# Fitting a nanobody to phosphoribosyl-AMP cyclohydrolase

How does a binder grip a surface where aromatic rings, exposed backbone and charges of both signs lie side by side? At this site on phosphoribosyl-AMP cyclohydrolase, covering the rings also means displacing water from polar neighbors, which then need new partners.

Target sequence: MSGLDPAIAARLKRNADGLVAAIAQQRGTGEVLMMAWMDDEALHRTLTTRRATYFSRSRQQYWVKGETSGHTQQVHDVRLDCDGDTILLVVDQQGAACHTGDRTCFDADALLPADS

Starting nanobody: EVQLVESGGGLVQPGGSLRLSCAASGFEIRYHQMSWVRQAPGKGLEWIGRIGARGILKYNPSLESLVTISRDNSKNTLYLQMNSLRAEDTATYYCARGAPGDGPSSDDAGLGVWGQGTTVTVSS

This is the structural model for those sequences.
Amino acid sequence: MSGLDPAIAARLKRNADGLVAAIAQQRGTGEVLMMAWMDDEALHRTLTTRRATYFSRSRQQYWVKGETSGHTQQVHDVRLDCDGDTILLVVDQQGAACHTGDRTCFDADALLPADS
Amino acid sequence: EVQLVESGGGLVQPGGSLRLSCAASGFEIRYHQMSWVRQAPGKGLEWIGRIGARGILKYNPSLESLVTISRDNSKNTLYLQMNSLRAEDTATYYCARGAPGDGPSSDDAGLGVWGQGTTVTVSS
Repeated sequence: MSGLDPAIAARLKRNADGLVAAIAQQRGTGEVLMMAWMDDEALHRTLTTRRATYFSRSRQQYWVKGETSGHTQQVHDVRLDCDGDTILLVVDQQGAACHTGDRTCFDADALLPADS
Repeated sequence: EVQLVESGGGLVQPGGSLRLSCAASGFEIRYHQMSWVRQAPGKGLEWIGRIGARGILKYNPSLESLVTISRDNSKNTLYLQMNSLRAEDTATYYCARGAPGDGPSSDDAGLGVWGQGTTVTVSS
């Protein structure tokens, strides 16, 4: 059993794998940095440490953003969306959020050109 | 300091059973993928299996009926139970922690930190 506050846990709508989506947003600018996945324990660690902590499905392990790279996400606000299946993290992002080196994971591949 | 220390190896007769332990320090195993790997004398590394941070197990299919991986998060210890041991199971057994990542990518999933190993000899 996770250490997550039961009142918070009761509001989560988890997918079939027990995960909720998590979106990281830059504090101040509103820039959307990345999306990843959390279970109850990842959310608990995020709330108690204020360091964004995610669960990797492919590696089957938790990871603290920037622990190896230094591109950390200090958490200032955590919100749950209206139907409970997505978490918003308002963070201070050090450096690039994407392992590709881009500021955001959405920078490289436009499917619709930005309007003018 | 991150360390993994295996123990419980030794001499065992064919058909016997043995439980190996892997004591972790400097990190909490409950947050990581943990694996067992073995190396028979003069041979390459053979992956035995792993336990994911959420308890999901995966085994080498050729060994699955002979081994059980478990952990005790409160003792920060990984275990390998081996049954019906044969001479061919003679090897050095290592535990290892999954390599760290800084994104959701699966491209370089491997093993990062290793223990020194414990030797199991199966002999009559």

All structures and binding effects here come from computation, and none is an experimental measurement. Residues are numbered sequentially along each chain, without an antibody numbering scheme. Every swap is in the nanobody, and each mutant is compared with its parent, the best design so far.

## Pro100→Trp, Asp102→Ser, Gly103→Ala

What happens when CDR3 gains bulk and gives up a charge?

Predicted binding is much weaker. In the parent, Pro100 rests against target Thr68, while Asp102 forms a salt bridge with target Lys65 and hydrogen bonds to Gly66 and Ser69. The mutant cannot be placed reliably. Losing the carboxylate may matter, but so may crowding by the larger residues.

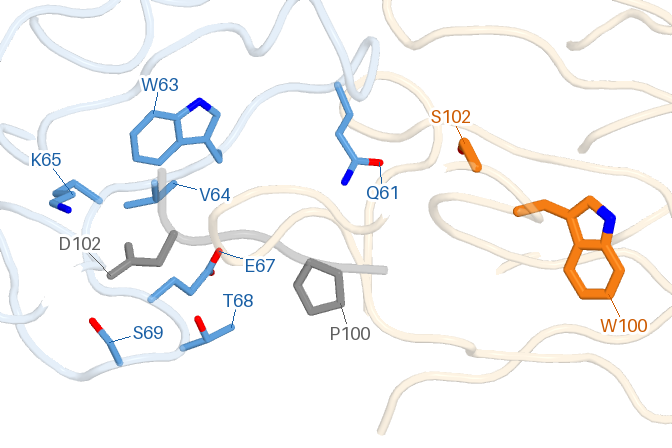
Asp102→Ser and Pro100→Trp overlaid on the parent's pose near target Lys65, Thr68 and Ser69, with old side chains gray, new ones orange and target residues blue. These views use one predicted model apiece and draw its polar contacts as dashes; the text goes by what most predictions agree on, which may be fewer bonds.

## Gln33→Tyr

Can an aromatic ring replace this CDR1 amide?

The swap brings a large predicted loss. The parent's Gln33 hydrogen-bonds to the backbone of target Arg59, and its own backbone bonds to target Gln61. With tyrosine, no convincing binding arrangement emerges, suggesting that the rigid ring fits poorly so close to the target's main chain.

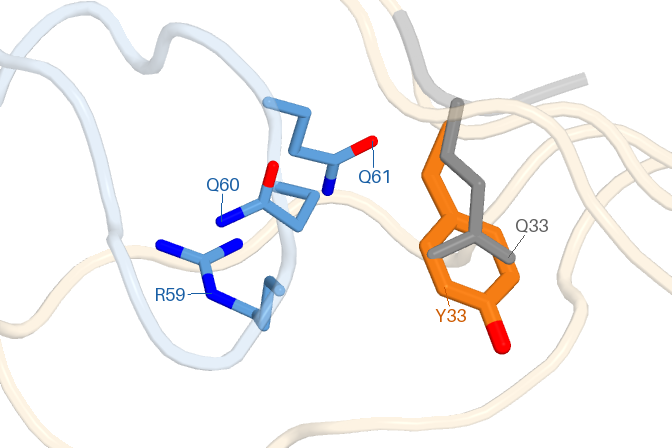
Gln33→Tyr beside target Arg59, Gln60 and Gln61.

## Arg50→Glu

What does reversing a charge in CDR2 do?

Predicted binding is improved, and Glu50 is carried forward. Arg50 lies against target Gln60, whereas the glutamate has no lasting partner; elsewhere, binder Asp102 gains packing against target Lys65. These contacts explain little, though removing a positive charge may ease the approach to a region bearing target Arg59.

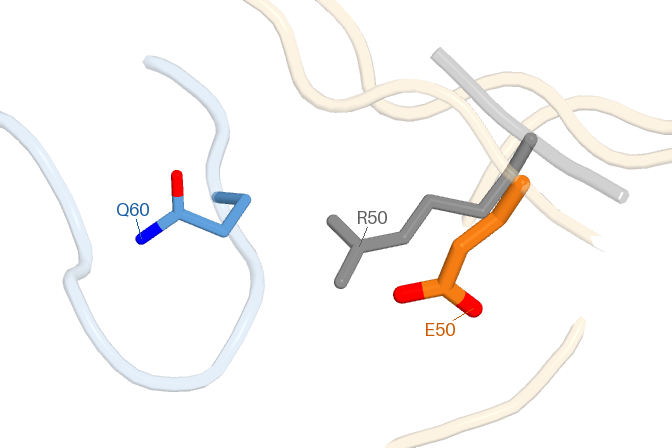
Arg50→Glu with target Gln60.

## Tyr31→Gln, His32→Asn, Arg54→His

How do smaller polar residues fare across CDR1 and CDR2?

They are predicted to destabilize the complex. The parent's Tyr31 nestles against target Glu41, Arg45 and Tyr62, while its Arg54 pairs with target Asp39, touches Phe55 and bonds to the Asp17 backbone. The mutant's placement is uncertain. Glutamine lacks the ring's broad face and histidine lacks arginine's reach, so either could contribute, as could Asn32.

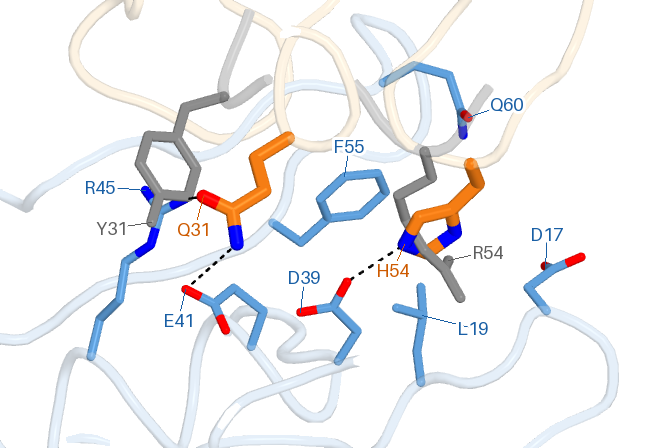
Arg54→His and Tyr31→Gln among target Asp17, Asp39, Glu41, Arg45 and Phe55.

## Ala53→Arg, Pro100→Ile, Ser105→Thr

Is there room for larger side chains here?

Predicted binding is sharply reduced, and no dependable pose is found. The parent's Ala53 makes a backbone hydrogen bond with target Gln60 and sits against Gln61 and Tyr62. Arginine may be too big for that close approach, although the CDR3 swaps could share the blame.

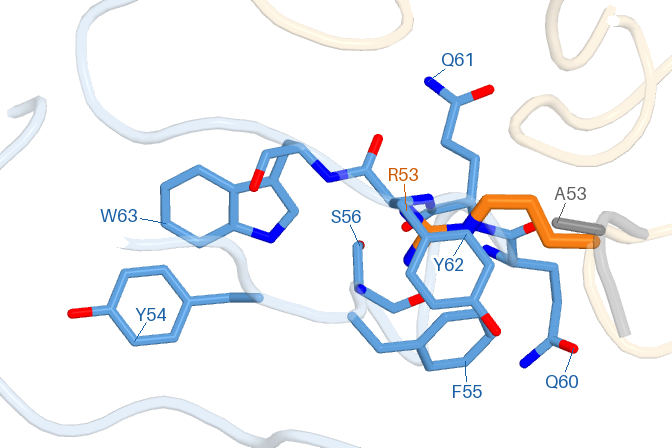
Ala53→Arg overlaid on the parent's pose near target Gln60, Gln61 and Tyr62.

## Arg30→Ser, Gly103→Glu, Ala109→Tyr

What follows from trimming a CDR1 side chain while enlarging those in CDR3?

The result is a predicted loss. Glu103 reaches target His99 and Tyr109 meets target Arg59, while Ser30 only grazes target Tyr62. However, binder Asp102 loses its backbone hydrogen bond and packing with target Lys65, so the added contacts may come at the expense of the loop's fit.

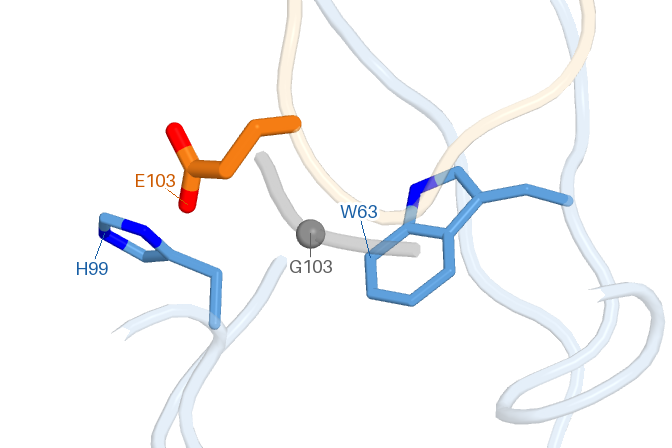
Gly103→Glu with target Trp63 and His99.

## Ser105→Asp

Does a carboxylate suit this position?

Predicted binding is stronger, and Asp105 joins the parent. Serine only brushes target Ser58 and His99, but aspartate forms a salt bridge with target Arg57. That pairing plausibly outweighs the lost hydrogen bond between binder Gln33 and target Arg59.

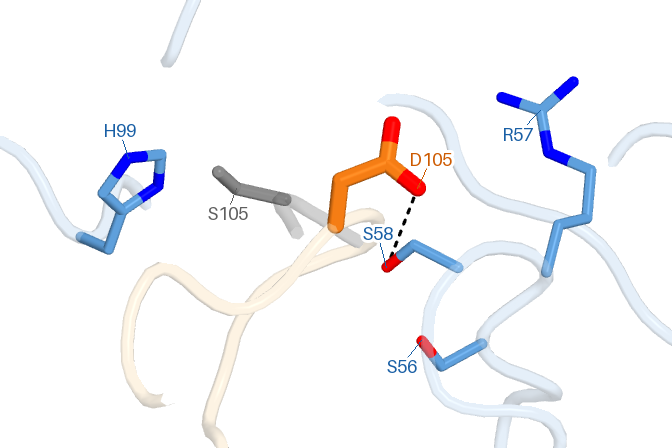
Ser105→Asp near target Arg57, Ser58 and His99.

## Gly103→Glu, Ser106→Tyr, Ala109→Asp

How does CDR3 respond to more acids and a ring?

Predicted binding is reduced. The original residues hardly meet the target. Now Glu103 forms a salt bridge with target Lys65 and Tyr106 leans on target His99, while Asp109 finds no steady partner. Binder Asp102 loses its own bridge to Lys65, so the new acid may simply compete with its neighbor.

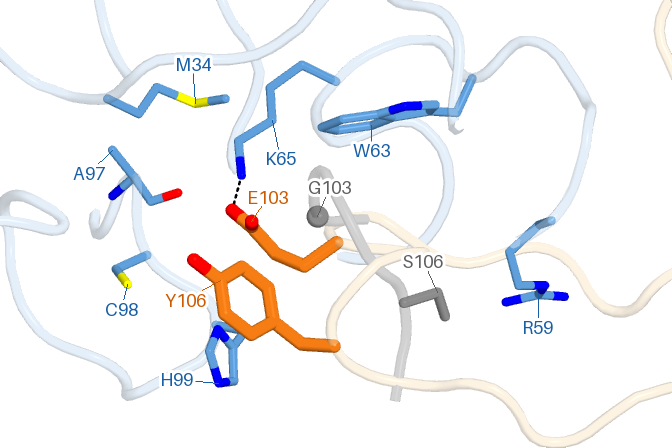
Gly103→Glu and Ser106→Tyr near target Lys65, Cys98 and His99.

## Gln33→Leu, Gly101→Thr, Asp102→Asn

What if branched side chains arrive and an acid becomes an amide?

A large predicted loss follows. Leu33 keeps the backbone bond to target Gln61, and Thr101 skims target Arg59. Asn102 gives up aspartate's hold on target Lys65, Gly66 and Ser69, and binder Asp105 loses its salt bridge. The broken network at 102 is a likely cause, though that swap is not tested alone.

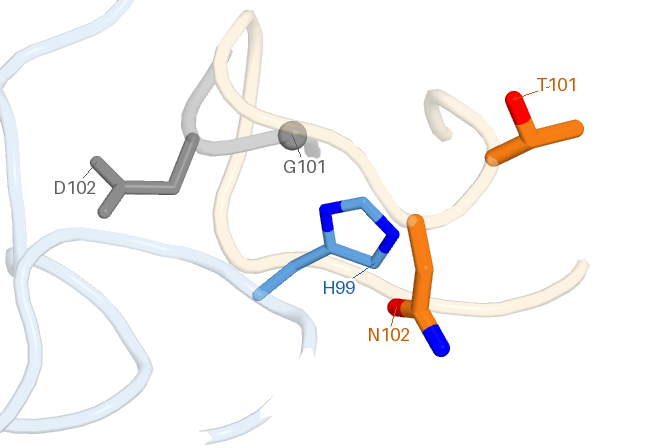
Asp102→Asn and Gly101→Thr with target His99, the parent overlaid on the mutant's pose.

## Asp105→Pro

Can a rigid ring stand in for this acid?

Predicted binding is weaker. Proline contacts target His99 but cannot replace the salt bridge to Arg57. Binder Asp102 also loses some contact with target Lys65, so the cost may reflect both charge and loop shape.

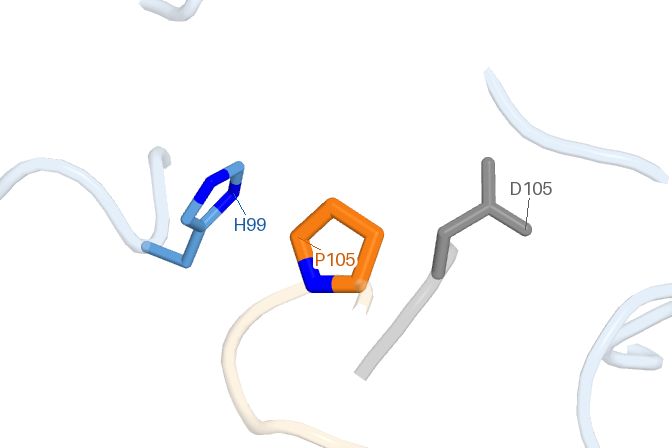
Asp105→Pro with target His99, the parent overlaid on the mutant's pose.

## Gly101→Asp, Asp105→Ser, Ser106→Gly

Does it matter where along CDR3 the acid sits?

This mutant is predicted to destabilize the complex greatly. Asp101 forms a salt bridge with target Arg59, bonds to Ser56 and touches Trp63. Ser105 gives up the bridge to target Arg57, and Gly106 stays peripheral. This exchange of contacts does not readily explain so large a loss.

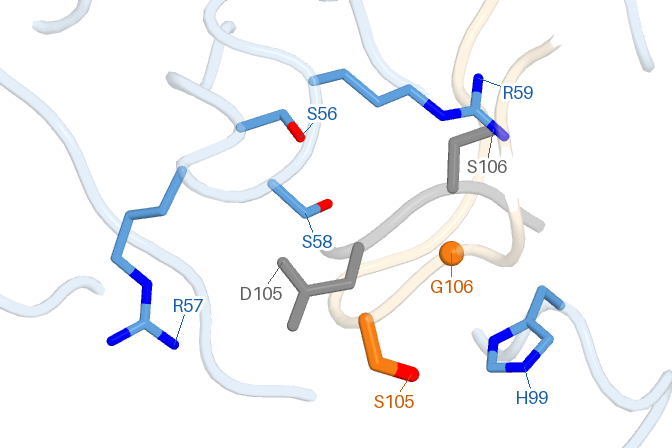
Asp105→Ser and Ser106→Gly near target Arg57, Ser58 and Arg59.

## Gly101→Phe, Pro104→Asn, Asp108→Tyr

What comes of adding aromatics and replacing a proline with an amide?

There is a predicted gain, and all three swaps are kept. Phe101 lies against target Arg59 and Trp63, where glycine offers almost no surface. Asn104 hydrogen-bonds to target Lys65, His71 and the Ala96 backbone, whereas proline makes only glancing contacts. Tyr108 stays marginal. Binder Asp102 also gains a backbone bond with target Gly66, suggesting that the loop settles differently.

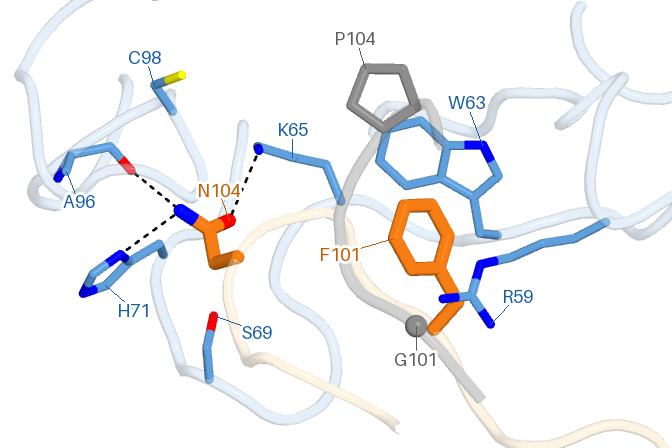
Pro104→Asn and Gly101→Phe among target Arg59, Trp63, Lys65, His71 and Ala96, the parent overlaid on the mutant's pose.

## Asn104→Pro

What happens if proline alone is restored?

Predicted binding is reduced. The hydrogen bonds to target Lys65, His71 and Ala96 disappear, and binder Asp102 loses bonds to the target backbone at Gly66 and Thr68. This single swap supports a role for Asn104 itself, probably through both its amide and the loop shape it permits.

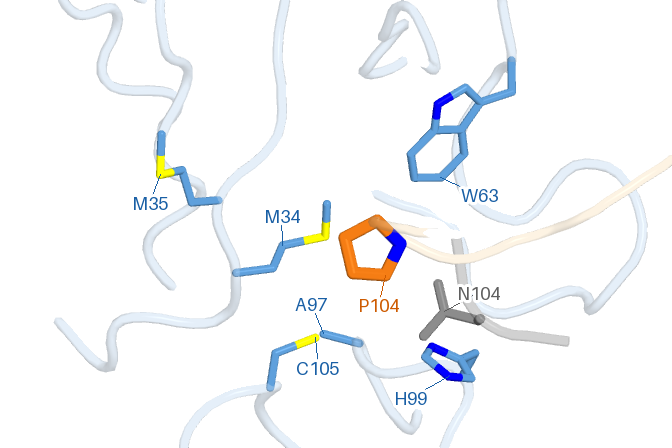
Asn104→Pro near target His99 and Cys105, the parent overlaid on the mutant's pose.

## Phe101→Pro, Asn104→Pro, Asp105→Ser

How does a proline-rich loop compare?

Its predicted binding is weaker. Pro101 still meets target Arg59 and Trp63, but Pro104 trades hydrogen bonds for contact with target Met34 and Cys105, which may be poor compensation. Binder position 105 has little contact either way: in this parent, Asp105 only grazes target Thr68 and Ser69.

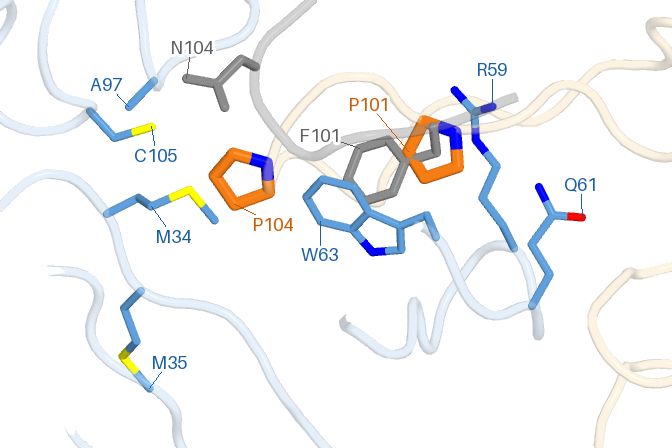
Asn104→Pro and Phe101→Pro near target Met34, Arg59, Trp63 and Cys105, the parent overlaid on the mutant's pose.

## Phe101→Pro

What does this proline do by itself?

It gives a predicted loss. Both residues contact target Arg59 and Trp63, but with proline, binder Asp102 loses its backbone bond and packing with target Gly66. Proline's constrained backbone may misalign its neighbor, and its small ring offers less surface than phenylalanine's.

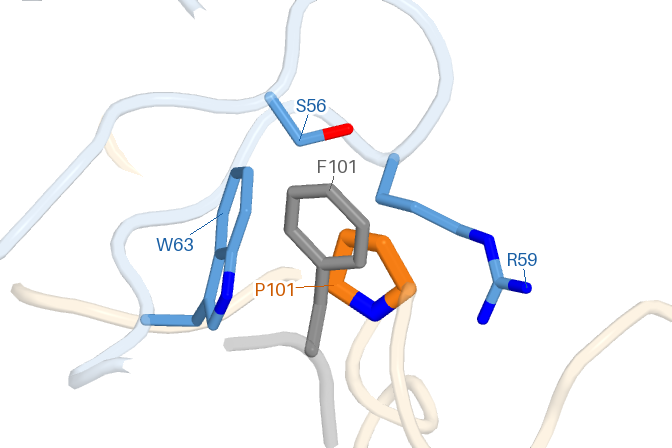
Phe101→Pro near target Ser56, Arg59 and Trp63, the parent overlaid on the mutant's pose.

## Arg30→Lys, Phe101→Trp, Asp102→Asn

Are these close chemical relatives interchangeable?

Predicted binding is far weaker. Lys30 lacks arginine's salt bridge to target Glu41, although Trp101 retains contact with target Arg59 and Trp63. Asn102 loses the bonds to target Gly66, Thr68 and Ser69, and binder Asn104 loses those to target Lys65 and His71. Asparagine replaces an acceptor oxygen with a donor group, which could unravel this network, but the swaps' effects cannot be separated.

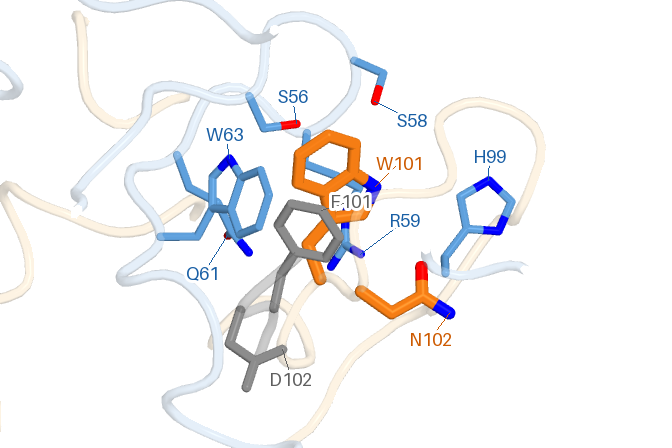
Asp102→Asn and Phe101→Trp near target Arg59, Trp63 and His99, the parent overlaid on the mutant's pose.

## Tyr31→Phe, His32→Phe, Pro100→Glu

What results from a less polar CDR1 and another acid in CDR3?

The combination is predicted to stabilize the complex and is kept. Phe31 loses tyrosine's hydrogen bond to target Glu41 but preserves the packing against Glu41, Arg45 and Tyr62. Phe32 makes only faint contact, and binder Gln33 regains its backbone bond to target Gln61. Glu100 sits near the like-charged target Glu67, normally a liability, so the contacts do not clearly explain the gain.

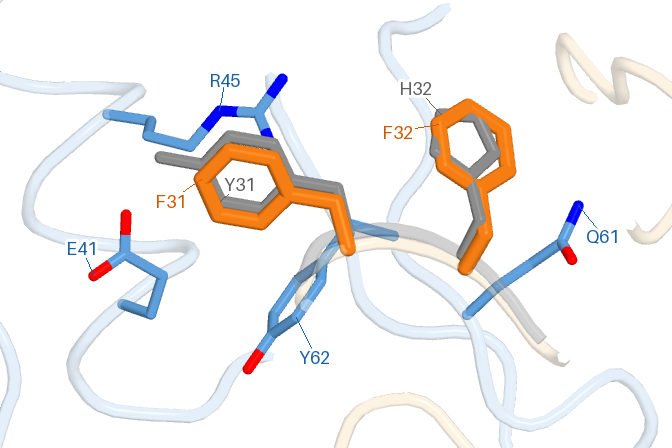
Tyr31→Phe and His32→Phe near target Glu41, Arg45, Gln61 and Tyr62.

## The resulting design

This last mutant is the best overall, carrying Tyr31→Phe, His32→Phe, Arg50→Glu, Pro100→Glu, Gly101→Phe, Pro104→Asn, Ser105→Asp and Asp108→Tyr. Its predicted binding is much stronger than the starting nanobody's, with moderate confidence in the modelled interface.

Final sequence: EVQLVESGGGLVQPGGSLRLSCAASGFEIRFFQMSWVRQAPGKGLEWIGEIGARGILKYNPSLESLVTISRDNSKNTLYLQMNSLRAEDTATYYCARGAEFDGNDSDYAGLGVWGQGTTVTVSS

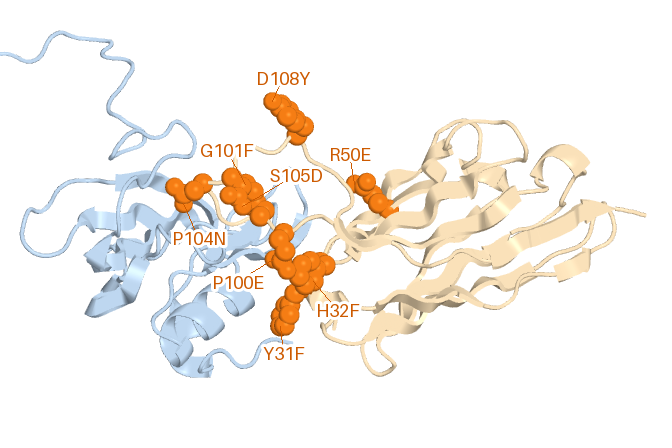
The whole final complex, with the target pale blue, the binder pale orange and side chains that differ from the start as orange spheres.

## What this target wants from a binder

In CDR1 and CDR2, the predictions favor a close fit along target Gln60 to Tyr62, with an aromatic ring at binder position 31, glutamine at 33 and a small residue at 53. Binder Arg30 and Arg54 pair with target Glu41 and Asp39, respectively. At binder position 50, glutamate is preferred to arginine despite lacking a steady contact.

In CDR3, they favor Phe101 against target Arg59 and Trp63, Asp102 bonded to the target loop from Gly66 to Ser69, glycine at 103, and Asn104 reaching target Lys65, His71 and Ala96. Aspartate is preferred at 105, though its salt bridge does not persist in the final model. Single swaps support the choices at 33, 50, 101, 104 and 105; the rest are inferred from contacts and grouped swaps.

The predictions disfavor tyrosine at 33 and proline at 101, 104 or 105, and every mutant that replaces Asp102 shows a large predicted loss. New contacts tend not to help when they loosen that aspartate's hold on the target loop.